Target, phage gp6-like head-tail connector protein: MLDLTRTKSYLQVDFEDDDDFINLLVNASYIYLQNCTGKDFSQINNSLADLFCLALIKECYDNRDLTVAKAGDKLRHVMQSILIQLTYN

Starting antibody Fv, numbered sequentially along each chain: VH: QVQLVQSGAEVKKPGSSVKVSCKASGYNIALHFMNWVRQAPGQGLEWMGEIAALLDSAYYNEKFKAKATITADKSTSTAYMELSSLRSEDTAVYYCARLPNNSPDPLDYWGQGTTVTVSS VL: DIQMTQSPSSLSASVGDRVTITCRASQDISKYLNWYQQKPGKAPKLLIYYANNLQSGVPSRFSGSGSGTDFTFTISSLQPEDIATYFCQQSLRAPFTFGGGTKVEIK

Predicted complex (target, then binder):
Amino acid sequence: MLDLTRTKSYLQVDFEDDDDFINLLVNASYIYLQNCTGKDFSQINNSLADLFCLALIKECYDNRDLTVAKAGDKLRHVMQSILIQLTYN
Amino acid sequence: QVQLVQSGAEVKKPGSSVKVSCKASGYNIALHFMNWVRQAPGQGLEWMGEIAALLDSAYYNEKFKAKATITADKSTSTAYMELSSLRSEDTAVYYCARLPNNSPDPLDYWGQGTTVTVSS
Amino acid sequence: DIQMTQSPSSLSASVGDRVTITCRASQDISKYLNWYQQKPGKAPKLLIYYANNLQSGVPSRFSGSGSGTDFTFTISSLQPEDIATYFCQQSLRAPFTFGGGTKVEIK
Repeated sequence: MLDLTRTKSYLQVDFEDDDDFINLLVNASYIYLQNCTGKDFSQINNSLADLFCLALIKECYDNRDLTVAKAGDKLRHVMQSILIQLTYN
Repeated sequence: QVQLVQSGAEVKKPGSSVKVSCKASGYNIALHFMNWVRQAPGQGLEWMGEIAALLDSAYYNEKFKAKATITADKSTSTAYMELSSLRSEDTAVYYCARLPNNSPDPLDYWGQGTTVTVSS
Repeated sequence: DIQMTQSPSSLSASVGDRVTITCRASQDISKYLNWYQQKPGKAPKLLIYYANNLQSGVPSRFSGSGSGTDFTFTISSLQPEDIATYFCQQSLRAPFTFGGGTKVEIK
């Protein structure tokens, strides 16, 4: 599962003002992934799951109007391929 | 078959910079993290950072954050690491290495290494 | 940061000997511990991942065990081609730190 420091590095954020928001996005992205796959990736290390969640978090962070679900719909082509791999592998 | 091919050896003067390339083949670089690992002469291995090629965004070991810039170009399946303000202690072999996209996450394939020598 | 303490730093053994290398983590890393072999002038090669899983194509004389903080790497019968430096690495949390290495030589 992503932690705050790793996530902030990928977002290119070096300040603390958004830490609570970023933590919310991390949690919401893993819940979204669990809802899509039926698997709980927050309890294991899986780099593809982390990559999936980073893509969602970055989209929501860059576009503060988006929910995680709306970000997933926007990124559907990339997300669909990743979701298939995570679901069946 | 998975292969990581790095750019050739470099001899550099102090204060200059160098950019090492790592060309990936046999898999989709966008679905994996790529790592950079350093080995100074006669020393052990040090993890420098990782990059998500899908996002062209990186996470650094704090020790190397001011020294290294890690980037990737998905269209050419190539990762890069640039080292700035080179000093003699930056003399090392630099490796790229792949994380698989399944758990657990070892470094399963390595580039051949790029020797960077910094001397006056 | 998670420190990895590897011992011994070097050893010398005869062909056919059982060789054991240990690695201790400064905090619980579960089974997120990997072992690599590096021959002189070559890149490291993955041997063991997730403490005890043998990578494809690696001879069965290599094995790993442990969980938590204490890990063991074993060569059941040392061969001449096993002359190398061996490294452990934790893969639980960045920075993904390596042990200091163990140089294995033939007597």

Every structure and binding outcome here is computed, not measured.

## Step 1: Heavy 58, light 92 and 94

The first substitutions are heavy A58S and light L92K/A94M. The backbones of heavy A58 and light L92 hydrogen-bond to target S9 and N45 respectively, while light A94 has no steady contact. If all three are introduced, the predicted verdict for binding is improvement.

Both bonds survive, light M94 reaches target R6, and heavy L55 picks up target L51. The longer methionine may fill unused space, though its contribution isn't isolated. This variant becomes the parent sequence.

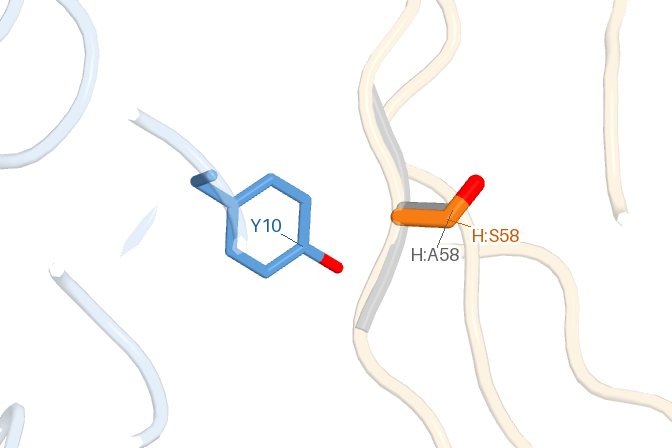
Heavy A58S near target Y10, with the old side chain in gray, the new one in orange and the target in blue. Here and below, any dashes link polar atoms that lie close in one sampled model; a bond that most other predictions lack is treated as absent in the text.

## Step 2: Heavy 33, 56 and 59

Heavy F33V/D56L/Y59M replaces two aromatics and an aspartate. F33 nestles against target Y10, S47, L51 and L54, Y59 covers target T5, R6, S9 and Y10, and D56 grazes target Q12. My guess from the prediction is that the trio greatly weakens binding.

The antibody shifts. Heavy V33 and M59 both lose target Y10, and heavy E50 gives up its bonds to target R6 and Y10. The rings probably help hold the pose. The parent sequence stays.

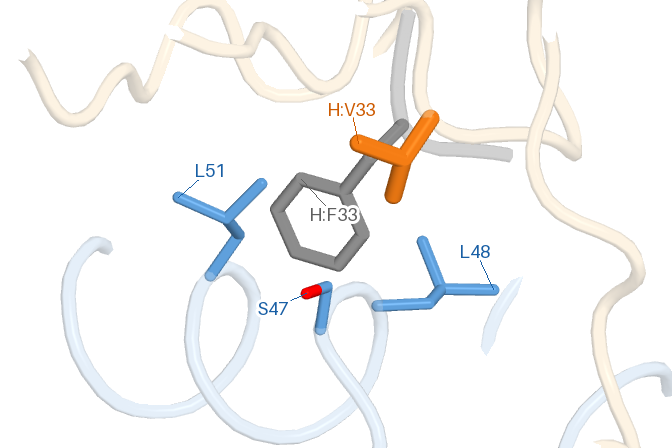
Heavy F33V beside target S47, L48 and L51, with the old binder laid onto the new pose.

## Step 3: Heavy 33 and 101

Heavy F33I/N101Y changes that same phenylalanine, plus a CDR-H3 asparagine that rests against target L48 and hydrogen-bonds to Q85. For this variant, predicted affinity relative to the parent sequence falls sharply.

Heavy I33 only skims the target, and Y101 touches target L48 and Q85 without the bond. Isoleucine may lack the ring's reach, but either substitution could be responsible. Neither is kept.

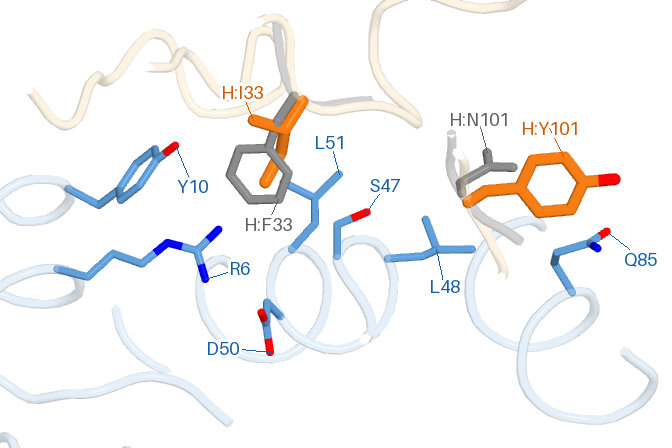
Heavy F33I/N101Y among target R6, Y10, S47, L48, L51 and Q85.

## Step 4: Heavy 57

Heavy S57G removes a CDR-H2 side chain that leans on target Y10 and hydrogen-bonds to the backbone of S9 and Y10. If it is introduced, the computed verdict is better binding.

Heavy G57 hardly meets target Y10, so the contacts don't explain the gain. Glycine may let the loop bend more comfortably. S57G joins the parent sequence.

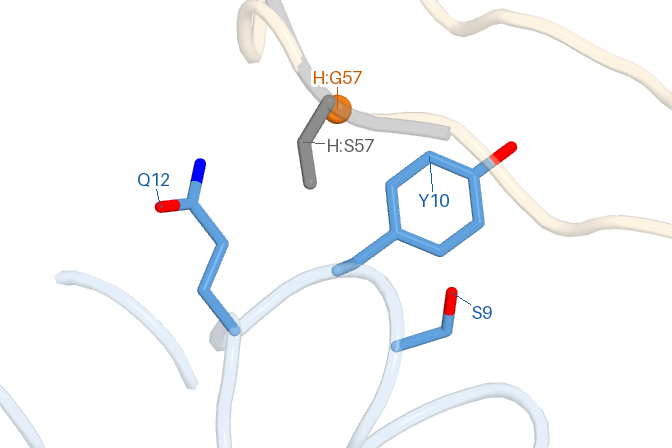
Heavy S57G beside target S9, Y10 and Q12.

## Step 5: Heavy 101

Heavy N101G strips away the side chain that meets target L48 and Q85. My guess from the model is that binding stays about the same.

The glycine brushes target N46, S47 and L48, and heavy P100 loses its backbone bond to target S47. These contacts seem dispensable, but the parent sequence keeps its asparagine.

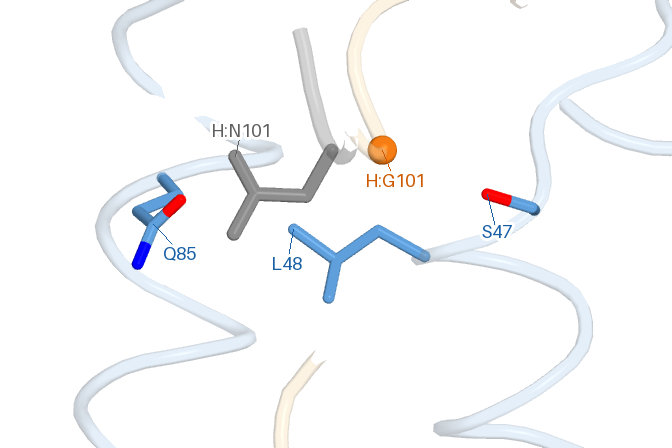
Heavy N101G beside target S47, L48 and Q85.

## Step 6: Heavy 30 and 104, light 32

Heavy A30S/P104A comes with light Y32H. Heavy A30 and P104 just graze target L51 and N45 respectively, while light Y32 lies against N45 and hydrogen-bonds to its backbone. For this variant, predicted affinity falls.

Heavy S30 still grazes the target and A104 loses touch. Light H32 keeps the packing without the bond, perhaps because histidine is shorter. Losing proline could also loosen CDR-H3. All three are dropped.

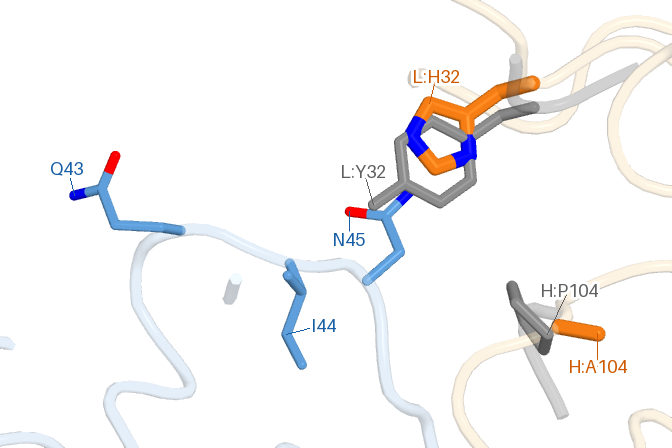
Light Y32H and heavy P104A near target Q43, I44 and N45.

## Step 7: Heavy 58, 100 and 101

In heavy S58A/P100T/N101G, the old S58 and P100 use their backbones to bind target S9 and S47, and N101 meets target L48 and Q85. If the set is introduced, the expected verdict is little change.

Heavy A58 keeps its bond, which needs no particular side chain, while T100 and G101 make little or no contact. This stretch of CDR-H3 appears tolerant. The parent sequence stands.

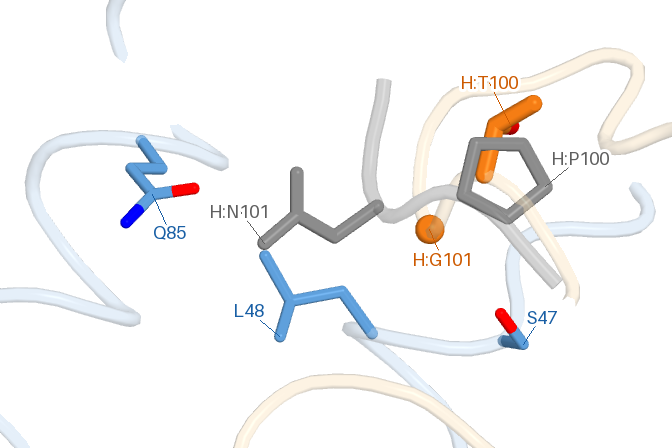
Heavy P100T/N101G near target S47, L48 and Q85.

## Step 8: Heavy 31, light 32

Heavy L31N and light Y32N put asparagines in place of a leucine touching target I82 and the tyrosine holding target N45. My guess, going by the prediction, is that they weaken binding.

Heavy N31 still meets I82, but an amide is a poorer partner for a hydrophobic side chain. Light N32 bonds to N45 without the ring's packing. Either could explain the decline, and neither is kept.

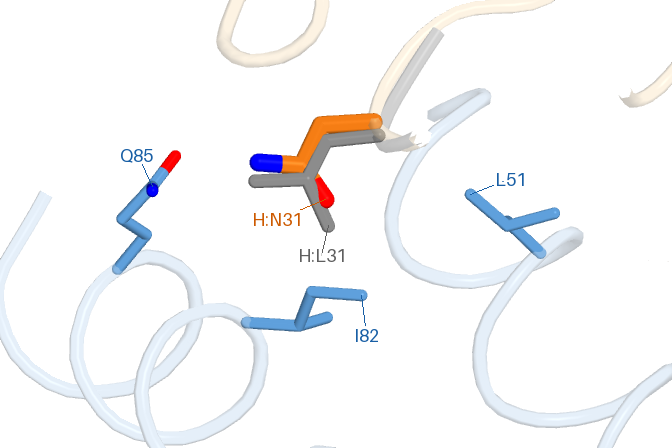
Heavy L31N beside target L51, I82 and Q85.

## Step 9: Heavy 55 and 101

Heavy L55Y/N101Y introduces two tyrosines. L55 sits against a helix at target L51, L54 and A55, and N101 against target L48 and Q85. For this variant, modelled affinity falls steeply.

Both tyrosines keep those partners, and Y55 adds hydrogen bonds to the helix backbone, but heavy L54 loses target L51. Crowding is a possible cause, though the contacts don't account for so large a drop. The pair is discarded.

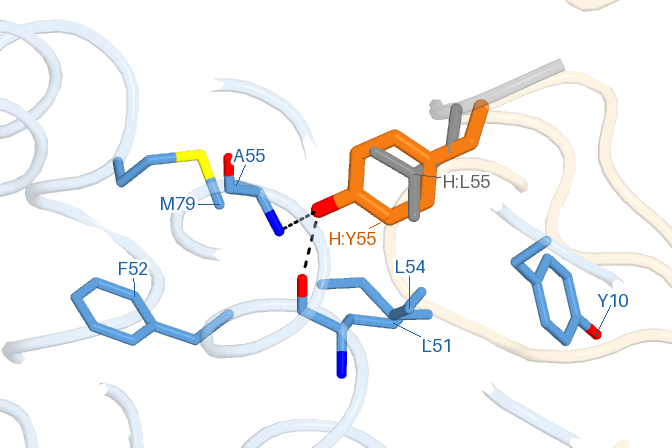
Heavy L55Y near target Y10, L51, L54 and A55.

## Step 10: Heavy 32, 50 and 57

Next is heavy H32K/E50V/G57L. E50 forms a salt bridge with target R6 and both touches and hydrogen-bonds to Y10, while H32 and G57 skim target L51 and Y10 respectively. If these are introduced, the predicted verdict is severe impairment.

No reliable bound structure emerges. Valine cannot replace glutamate's polar bonds, and leucine may crowd the space at heavy 57, but both explanations are inferences. The parent sequence is unchanged.

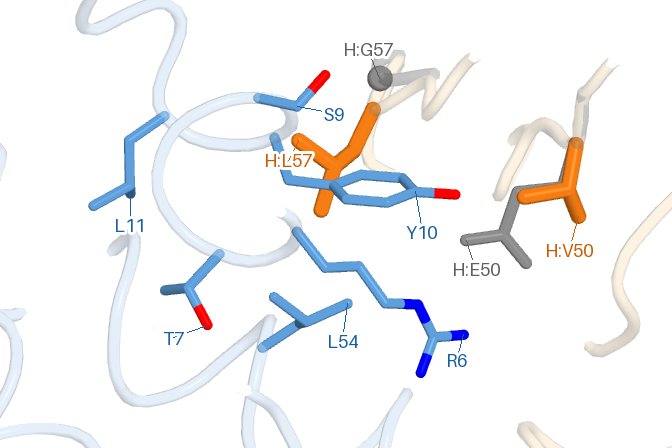
Heavy E50V/G57L laid onto the earlier design's pose, near target R6, S9 and Y10.

## Step 11: Heavy 101, light 93

Heavy N101G again removes the side chain facing target L48 and Q85, now with light R93K at a position lacking steady contact. My guess from the computation is that binding is essentially unchanged.

The result resembles step 5, including heavy P100's lost bond. Light K93 keeps the positive charge and stays clear of the target, so it probably matters little. Neither is adopted.

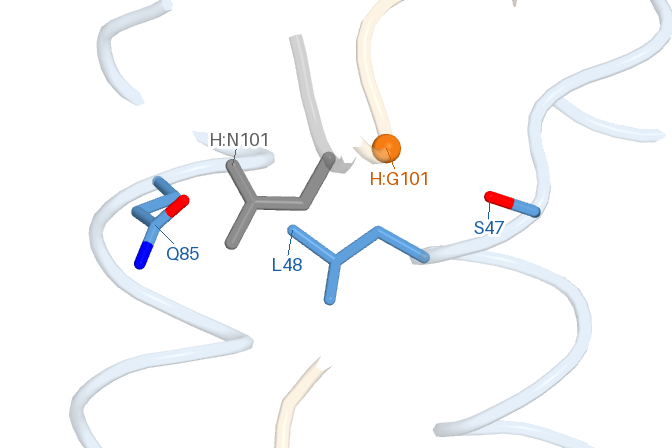
Heavy N101G near target S47, L48 and Q85.

## Step 12: Heavy 100 and 105

Heavy P100Y/D105Q alters two residues that hydrogen-bond to target S47, P100 through its own backbone and D105 to the target's. For this variant, predicted affinity stays roughly level.

Heavy Y100 keeps its bond and Q105 moves to target N45. New bonds from heavy N101 to target L48 and heavy N102 to target N46 may offset the lost one. The parent sequence remains.

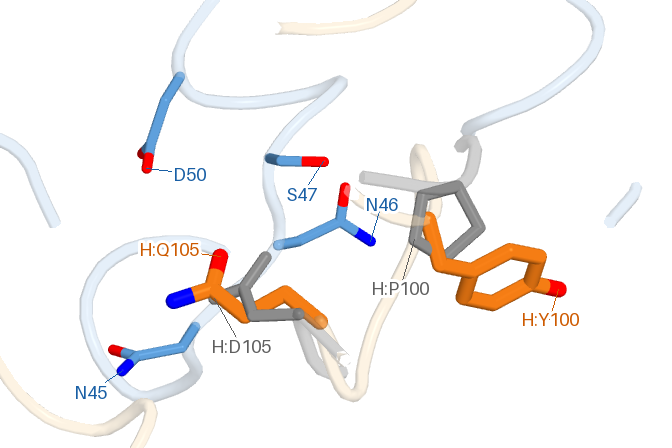
Heavy P100Y/D105Q beside target N45, N46, S47 and D50.

## Step 13: Heavy 55, 101 and 104

Heavy L55Y/N101T/P104S changes the leucine on the target L51 helix, the asparagine bonded to target Q85 and the proline grazing target N45. If it is introduced, the modelled verdict is much weaker binding.

Heavy Y55 bonds to the helix backbone again, T101 retains only target L48, and S104 still grazes N45. Heavy D105 trades target S47 for N45, and light K92 loses its N45 bond. L55Y, shared with step 9, is the main suspect, though never tried alone. Nothing carries forward.

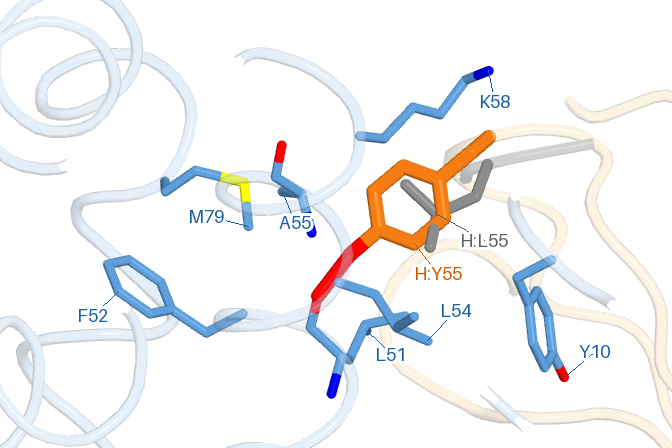
Heavy L55Y near target L51, L54, A55 and K58.

## Step 14: Heavy 52 and 100

Heavy A52S/P100T replaces an alanine pressed against target Y10 and the proline whose backbone binds target S47. My guess from the prediction is that the pair strengthens binding.

Heavy S52 lightly touches target Y10 and L51, and T100 keeps the backbone bond. These contacts offer no clear explanation, and P100T brought no gain in step 7's different combination. Both enter the parent sequence.

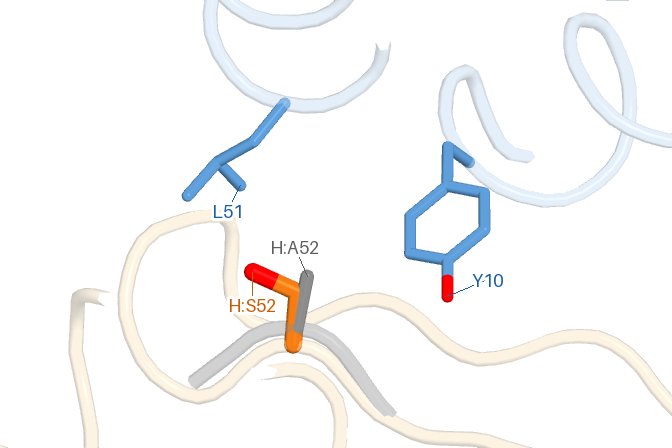
Heavy A52S beside target Y10 and L51.

## Step 15: Heavy 52 and 59

Heavy S52Y/Y59L enlarges the serine near target Y10 and L51 and removes the ring covering target T5, R6, S9 and Y10. For this variant, expected affinity falls a long way.

The complex can't be modelled with confidence. Tyrosine may not fit at heavy 52, and leucine probably covers less at heavy 59. Both are set aside.

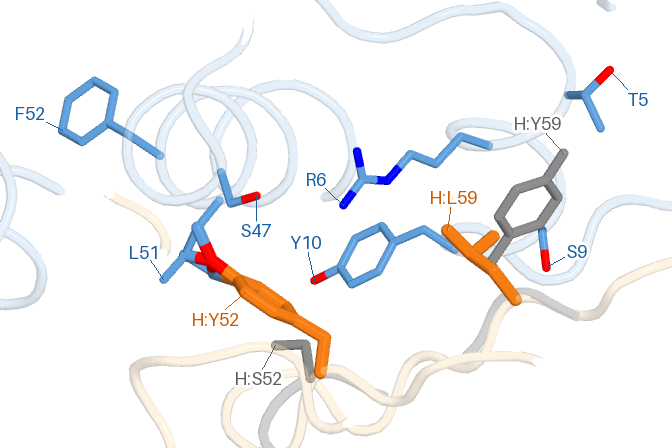
Heavy S52Y/Y59L among target T5, R6, S9, Y10 and L51.

## Step 16: Heavy 30 and 59, light 32

Heavy A30S/Y59P comes with light Y32H. Heavy A30 skims target L51, heavy Y59 spans target T5, R6, S9 and Y10, and light Y32 holds target N45. If all are introduced, the predicted verdict is major impairment.

Heavy S30 and light H32 behave as in step 6, but heavy P59 reaches only target S9 and Y10. Heavy S58, heavy D105 and light K92 lose their earlier bonds. Proline likely both removes surface and distorts the backbone. The parent sequence stays.

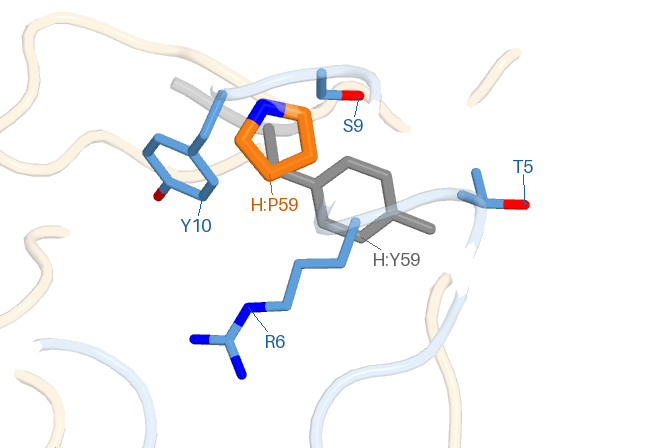
Heavy Y59P beside target T5, R6, S9 and Y10.

## Step 17: Heavy 33 and 56

Heavy F33I/D56T changes the ring among target Y10, S47, L51 and L54, and the aspartate grazing target Q12. My guess from the model is that binding weakens greatly.

Heavy T56 still grazes Q12, but I33 keeps only S47 and L51, and heavy L54, Y59 and L99 each lose a contact. As in steps 2 and 3, an aliphatic side chain seems a poor stand-in for the ring. Neither substitution is kept.

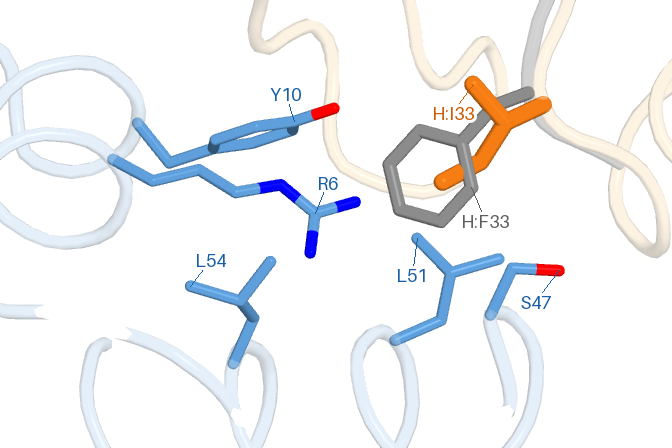
Heavy F33I among target R6, Y10, S47, L51 and L54.

## What this target wants

The best design, from step 14, carries heavy A52S/S57G/A58S/P100T and light L92K/A94M. It has a confidently modelled interface and is predicted to bind far better than the start.

Final sequence: VH: QVQLVQSGAEVKKPGSSVKVSCKASGYNIALHFMNWVRQAPGQGLEWMGEISALLDGSYYNEKFKAKATITADKSTSTAYMELSSLRSEDTAVYYCARLTNNSPDPLDYWGQGTTVTVSS VL: DIQMTQSPSSLSASVGDRVTITCRASQDISKYLNWYQQKPGKAPKLLIYYANNLQSGVPSRFSGSGSGTDFTFTISSLQPEDIATYFCQQSKRMPFTFGGGTKVEIK

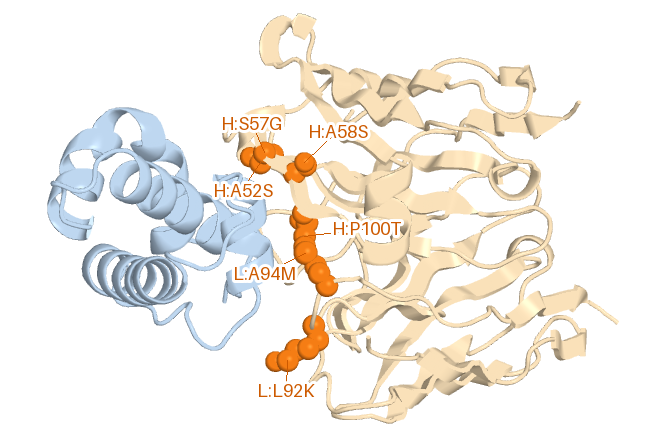
The final complex, with the target in pale blue, the binder in pale orange and side chains changed from the start as orange spheres.

The predictions favor surrounding target Y10 with aromatics at heavy 33 and 59 and a glutamate at heavy 50 that also pairs with target R6. They favor small residues at heavy 52 and 57, and leucines at heavy 55 and 31 against the target's hydrophobic helix faces. Light Y32 suits target N45 by offering both a ring and a hydrogen bond, and light M94 adds reach toward target R6. Heavy 58, heavy 100 and light 92 bond through their backbones and appear more permissive.

Most of these preferences come from combined substitutions. With that caveat, the predictions argue against removing the rings, losing the heavy E50 charge, or adding bulk at heavy 52, 55, 57 or 101, even where it brings extra hydrogen bonds.